Designing a minibinder for a Burkholderiales protein

The target is a probable bacteriophage T7-related gene protein from Burkholderiales: MVRHKGRQRRPLAERFWENVDKRGPDECWPWIGSIDTRGYGSIGADGGKPLMRAHRVAYELCVAPIPDGMVACHRCDNRACVNPGHIFIATQRENILDMVRKGRRQWPKGEHHPKAKLRASEVLAIREDPRPPRLICAQYGIGRTTLYQIKRRETWGCLA

The starting binder has 64 residues: LKAFARFILGNFKGKALEKISDKQLADFAIHVMKRNGVPEKEYDAMLKRVFIERKKILEEAKRQ

Structure prediction before any mutation:
Amino acid sequence: MVRHKGRQRRPLAERFWENVDKRGPDECWPWIGSIDTRGYGSIGADGGKPLMRAHRVAYELCVAPIPDGMVACHRCDNRACVNPGHIFIATQRENILDMVRKGRRQWPKGEHHPKAKLRASEVLAIREDPRPPRLICAQYGIGRTTLYQIKRRETWGCLA
Amino acid sequence: LKAFARFILGNFKGKALEKISDKQLADFAIHVMKRNGVPEKEYDAMLKRVFIERKKILEEAKRQ
């Protein structure tokens, strides 16, 4: 009898679709699995090896392999979207330029963004918010580190 | 079929259509055709159309 443990990876395509909130053909389809620190969906390869961008996996499963030297980009600007119809191919150079153009902001720790600077009432609301971290972070424009600091009261402790 | 060739080419934005090699574009187009049920006997004609339409798109972009 052969036993395995810690290697129960089902095929990538099955694991992929389980993590998609699939909606209408023209709507964004949110990735509901792991989200990386830049807001992109993340999924492991079949061997558990490198993490891959979920929208790139979506495009290659549904459309075609992405040519070398090129990257998948979102038309919808929703980084967690994996609808293949919302994804196009650009060069790596143009992807960087597109991110700068859409952001307008200097890249960013310490980026001044209206949602990045929380009011005290928002900090208190975050502490009481039972939703999964990715939804809270998206709504308030904060990172996971900031969220955990707020919930553990490592920042804003004076609001107790 | 011009419309389908334009659909294939519409996956590439900016300089990507100019920078993609002929081999890369042909391979991409074949994968798209296979996924969409295009019979293999039609691949050569569709590839010729893809390259004709790519040239037209790139020439139109230069007239800016």

The site on the target spans a helical stretch from Tyr59 to Val63, a loop from Ala64 to Asp68, and the strand residues Met70 and Phe88 to Thr91. Much of it is nonpolar, with Arg75, Arg93 and Glu94 among its charged residues. Every effect described here rests on a computed assessment of a predicted interface, so neither structures nor outcomes are measured. Each design is made from, and compared with, the best one so far, called the working design.

1. What does Lys19Phe/His31Tyr do to the starting binder? The pair is predicted to be severely damaging. Beforehand, binder Lys19 rests against target Thr91, and binder His31 against target Ala64 and Pro65. The variant cannot be placed reliably on the target, so its contacts are unknown, and neither substitution can be singled out.

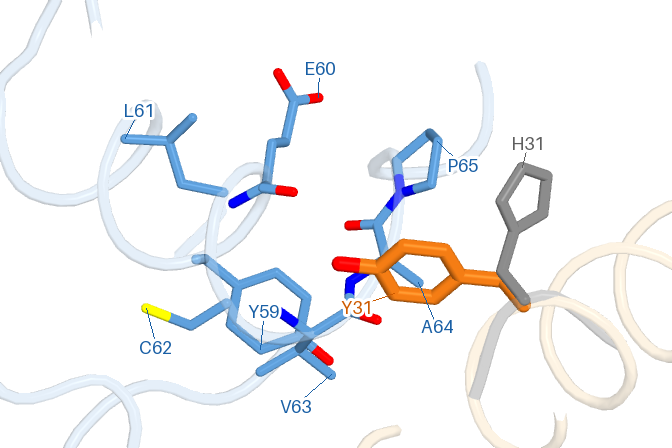
His31Tyr is overlaid on the earlier pose, with the old side chain gray, the new one orange and target residues Tyr59 to Pro65 blue. Here and below, any dashes link polar atoms that lie close in one sampled model; the text counts only contacts that most of the models share.

2. How does Asn11Tyr/His31Ser fare? Heavy damage is predicted, with no dependable binding arrangement. Asn11, in the binder's first helix, hydrogen bonds to target Tyr59 and pairs its backbone with that of target Ile89. A bulky tyrosine might disturb these bonds, while serine might cover less of the target loop than His31 does.

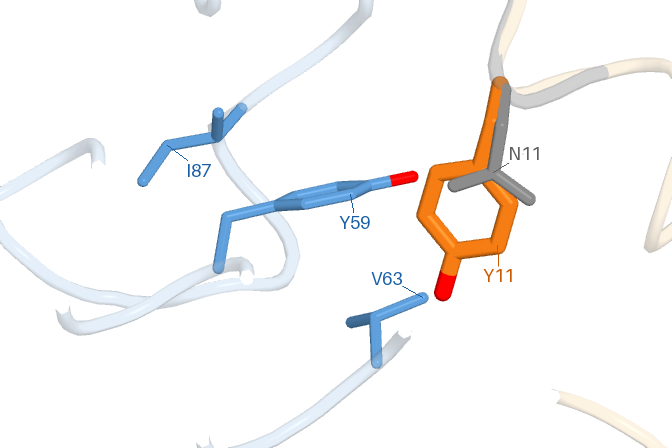
Asn11Tyr is overlaid on the earlier pose beside target Tyr59, Val63 and Ile87.

3. What follows from Phe28Val alone? This substitution is predicted to be damaging. From the binder's third helix, Phe28 lies against target Tyr59, Ala64, Pro67 and Ile89, whereas with valine the binder's placement is uncertain. A short, branched side chain probably cannot span this patch as a ring does.

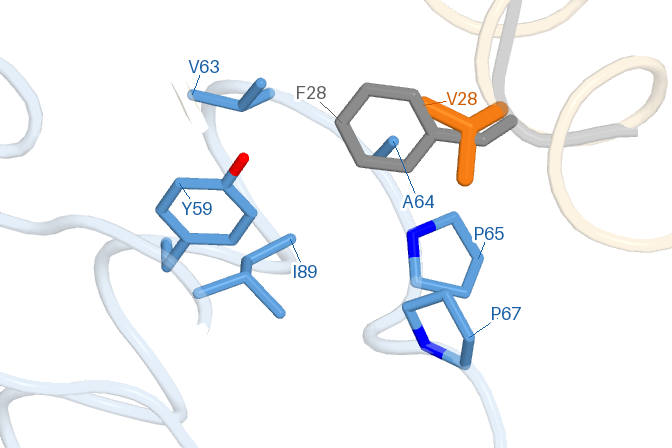
Phe28Val is superimposed on the earlier pose among target Tyr59, Ala64, Pro67 and Ile89.

4. What is the effect of Gly14Asn/Arg35Glu? It is predicted to be very damaging, leaving no trustworthy model of the complex. Binder Gly14 only grazes target Glu94, but binder Arg35 hydrogen bonds to the target backbone at Glu60 and Leu61 and lies along Cys62 and Val63. Glutamate cannot donate such bonds, a plausible cost, although replacing the flexible glycine may also matter.

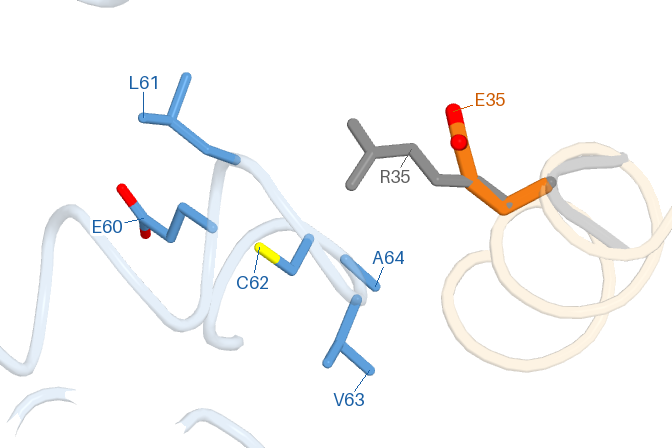
Arg35Glu is overlaid on the earlier pose next to target Glu60 through Ala64.

5. How does Lys15Asp/His31Tyr compare? The pair is predicted to be tolerated, with no clear gain, and is not kept. In the binder's second helix, Lys15 contacts target Glu94. Asp15 instead hydrogen bonds to target Thr91 and forms a salt bridge with Arg93, though it sits near the like charge of Glu94. Binder Tyr31 retains the contacts with target Ala64 and Pro65, while binder Arg35 loses its bond to target Glu60. Gains and losses may cancel, and the acceptance of Tyr31 casts suspicion on Lys19Phe in design 1.

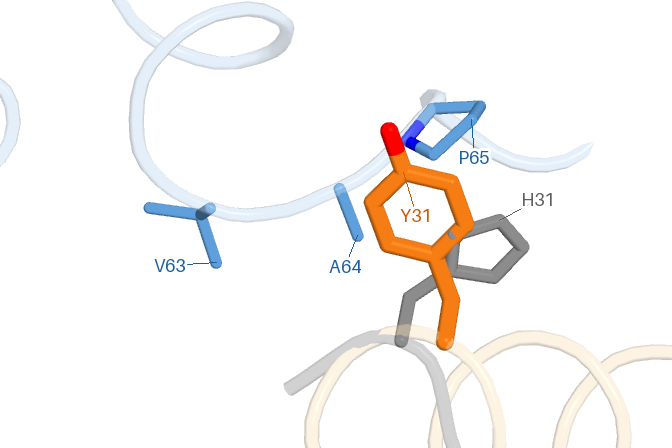
His31Tyr appears with target Val63, Ala64 and Pro65.

6. What happens with Asn11Tyr/Ile20Tyr? The predicted damage is large, and the binder finds no reliable position. Ile20, in a binder loop, ordinarily nestles against target Pro67 and Met70. Tyrosine may crowd that spot, or the bonds that Asn11 makes, or both.

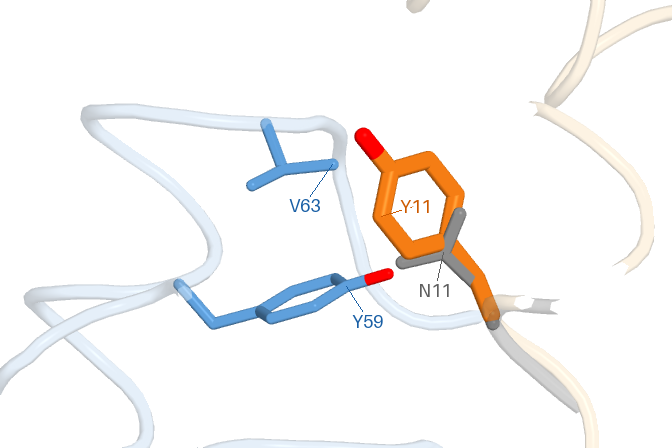
Asn11Tyr is superimposed on the earlier pose near target Tyr59 and Val63.

7. And what of Asn11Tyr/Arg35Leu? This combination is predicted to be severely damaging, and its contacts cannot be read with confidence. Leucine lacks the groups with which binder Arg35 can bond to the target backbone. All three designs containing Tyr11 fare badly, which makes it a suspect, although it has not been tested alone.

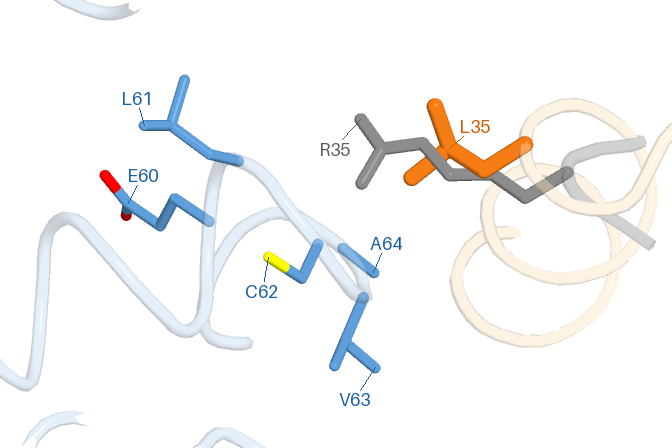
Arg35Leu is shown beside target Glu60 through Ala64.

8. Where does Phe12Ile/Phe28Tyr lead? It is predicted to be damaging. The binder's loop residue Phe12 touches target Pro67, Met70 and Ile89, whereas Ile12 merely brushes Ile89. Binder Tyr28 gains a hydrogen bond to target Tyr59 but loses contact with Pro67, and binder Asn11 trades its bond to target Tyr59 for one to Arg75. Thinner nonpolar packing is a likely cause, with both substitutions possibly contributing.

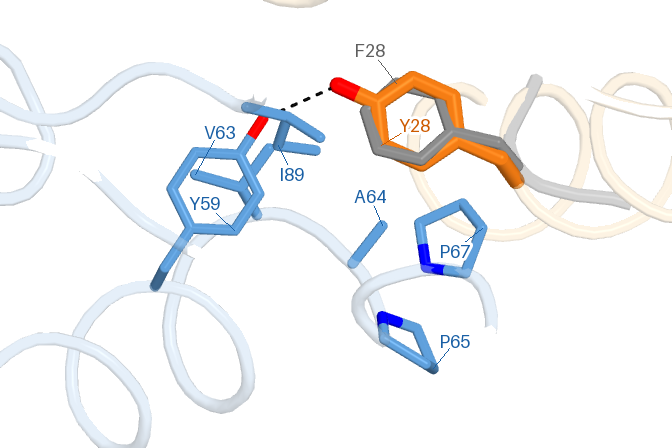
Phe28Tyr is drawn among target Tyr59, Ala64, Pro67 and Ile89.

9. What does Phe28Ile do by itself? Severe damage is predicted. The ring's contacts with target Tyr59, Ala64, Pro67 and Ile89 give way to an uncertain placement. Together with the valine result, this suggests that hydrophobicity is not enough here and that branching next to the backbone suits this helical position poorly.

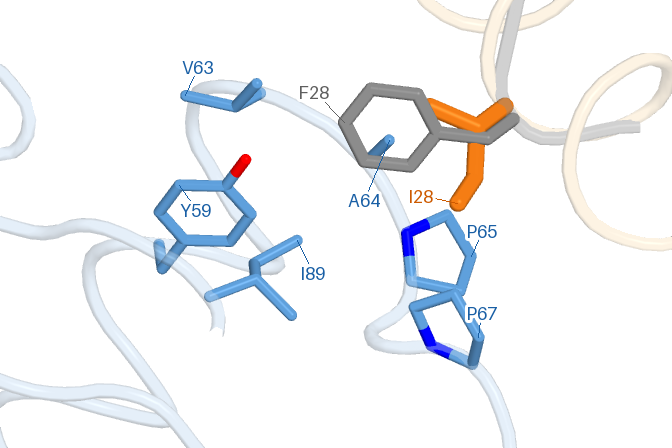
Phe28Ile is overlaid on the earlier pose with target Tyr59, Ala64, Pro67 and Ile89.

10. How does the binder respond to Gly10Lys/Phe12Trp? The pair is predicted to be highly damaging, and no convincing complex emerges. Binder Gly10 lies just within reach of target Arg75, which could repel a lysine. Tryptophan may also be too large for the place Phe12 occupies against target Pro67, Met70 and Ile89.

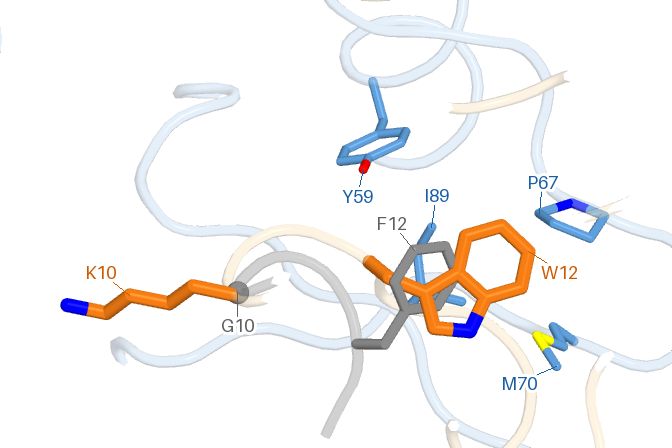
Gly10Lys/Phe12Trp is superimposed on the earlier pose near target Tyr59, Pro67, Met70 and Ile89.

11. What comes of Lys13Ser/Arg35Lys? It is predicted to be advantageous and becomes the working design. Binder Lys13 sits close to the like charge of target Arg75. Ser13 removes that pairing, keeps the contact with target Phe88 and the backbone bond to Ile89, and adds contact with Ala90 and a hydrogen bond to Glu94. Binder Lys35 still bonds to target Leu61 and lies along Cys62 and Val63, but the bond to Glu60 goes, as does binder Lys15's backbone bond to target Glu94. Relief of repulsion may explain the gain, though neither substitution is isolated.

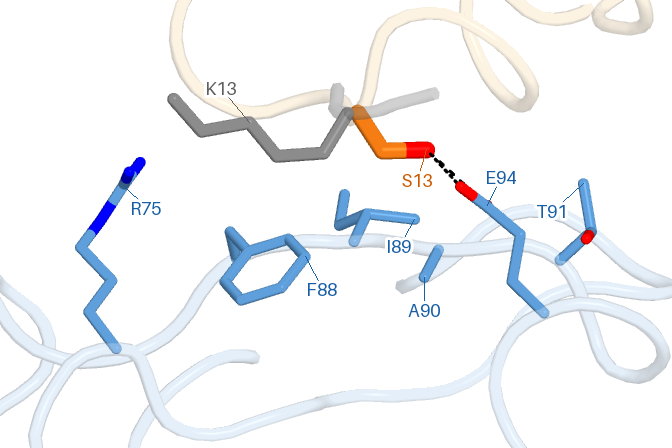
Lys13Ser is shown with target Arg75, Phe88 to Thr91, and Glu94.

12. What difference does Gly14Ile make? The substitution is predicted to be advantageous and is carried forward. Neither residue makes lasting contact with the target, so contacts do not explain the result. Replacing glycine might steady the start of the binder's second helix.

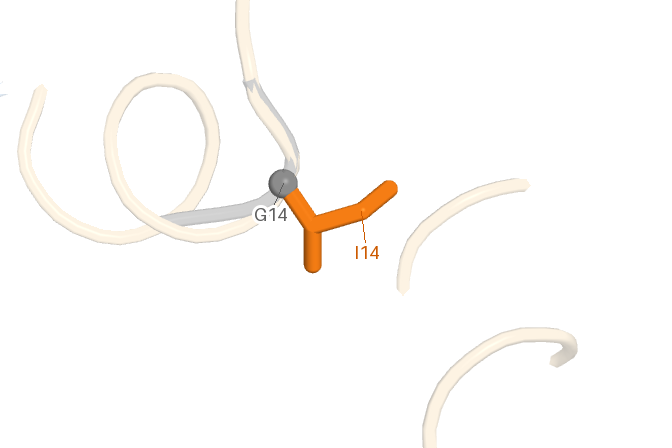
Gly14Ile is shown with no target residue near enough to draw.

13. How does Lys15Glu/Phe28His turn out? An advantage is predicted, and both substitutions join the working design. Where binder Lys15 only leans on target Glu94, Glu15 also hydrogen bonds to Thr91 and forms a salt bridge with Arg93, despite Glu94's nearby negative charge. Binder His28 keeps a ring against target Ala64 and Ile89 and hydrogen bonds to Tyr59, giving up Pro67. The binder shifts, and its Phe12 leaves target Pro67 and Met70. The new polar bonds may outweigh the lost packing, but the credit belongs to the pair.

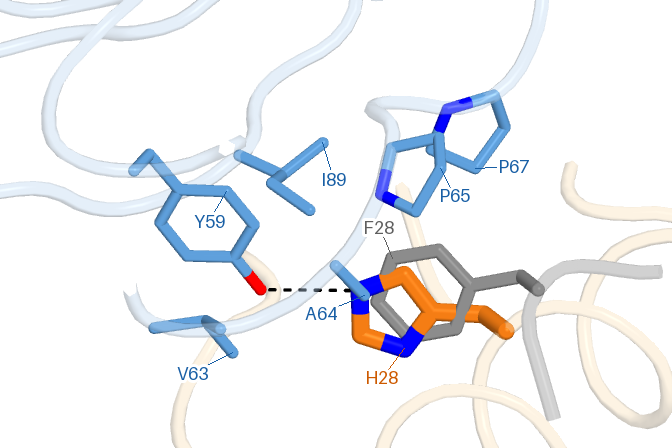
Phe28His appears among target Tyr59, Ala64, Pro67 and Ile89.

14. What results from Phe12Leu/Ser13Asn? These substitutions are predicted to be very damaging, leaving the binder's position unresolved. In the working design, both residues grip the target strand: Phe12 touches Ile89, while Ser13 bonds to its backbone and to Glu94. Losing the ring or enlarging the serine could upset this close fit.

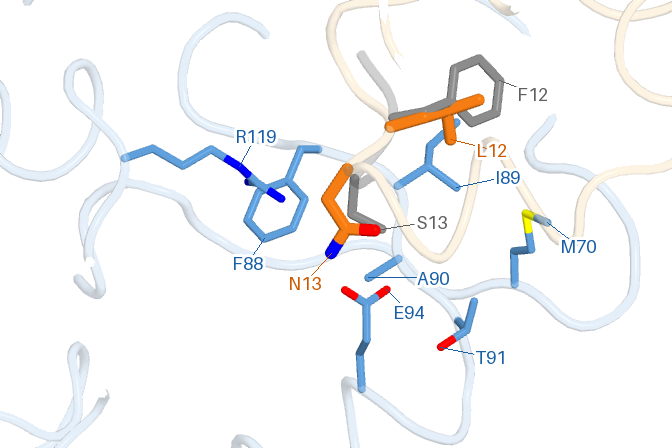
Phe12Leu/Ser13Asn is overlaid on the earlier pose beside target Met70, Phe88 to Thr91, and Glu94.

15. What does Asn11His change? It is predicted to be tolerated, about level with the working design, which keeps Asn11. Histidine loses the hydrogen bond to target Tyr59 but still rests against it, reaches Val63 and preserves the backbone bond to Ile89 as the binder shifts. The bond to Tyr59 therefore seems replaceable.

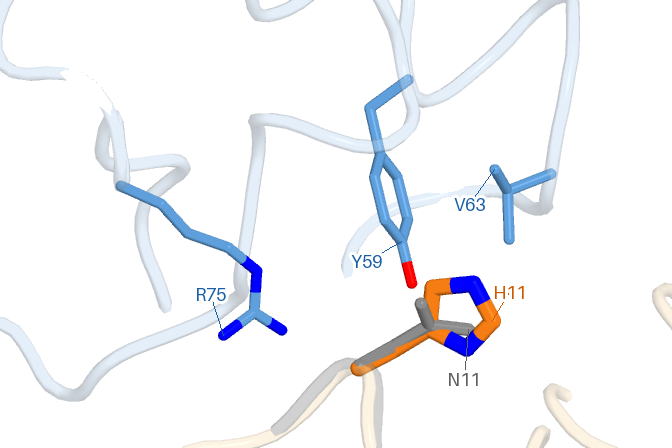
Asn11His is drawn with target Tyr59, Val63 and Arg75.

16. How does Gly10Trp/Lys19Leu fare? The pair is predicted to be severely damaging. Binder Trp10 keeps glycine's backbone hydrogen bond to target Arg75, and binder Ile20 gains contact with target Pro67. Binder Leu19, however, only skims target Met70 and Thr91, whereas Lys19 rests against Thr91. These modest changes do not readily explain so large a setback.

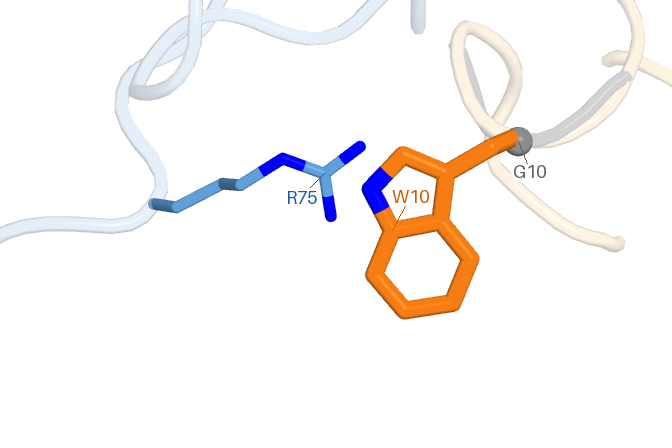
Gly10Trp is shown beside target Arg75.

The best overall is design 13, which carries Lys13Ser/Gly14Ile/Lys15Glu/Phe28His/Arg35Lys: LKAFARFILGNFSIEALEKISDKQLADHAIHVMKKNGVPEKEYDAMLKRVFIERKKILEEAKRQ

Its interface is modelled with confidence and is predicted to be far better than that of the starting binder.

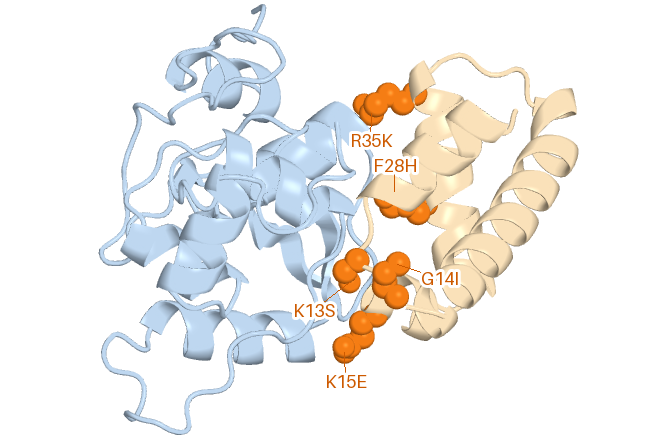
The whole final complex has the target in pale blue and the binder in pale orange, with side chains that differ from the start as orange spheres.

The predictions favor a binder whose residues 11 and 13 pair their backbones with target Ile89, with asparagine or histidine at 11, phenylalanine at 12 and a small polar serine at 13. They favor isoleucine over glycine at 14, apparently for indirect reasons. As a pair, they also favor glutamate at 15, facing target Thr91 and Arg93, and histidine at 28, whose ring meets target Tyr59, Ala64 and Ile89. Lysine or arginine at 35 supplies a hydrogen bond to the backbone of target Leu61. Binder Ala16, Lys19, Ile20, Gln24, His31 and Val32 complete the modelled interface.

The predictions argue most directly against valine or isoleucine at 28. On the weaker evidence of paired substitutions, they also discourage large residues at 10, tyrosine at 11 or 20, asparagine at 13, replacement of Phe12, nonpolar residues at 19, and glutamate or leucine at 35.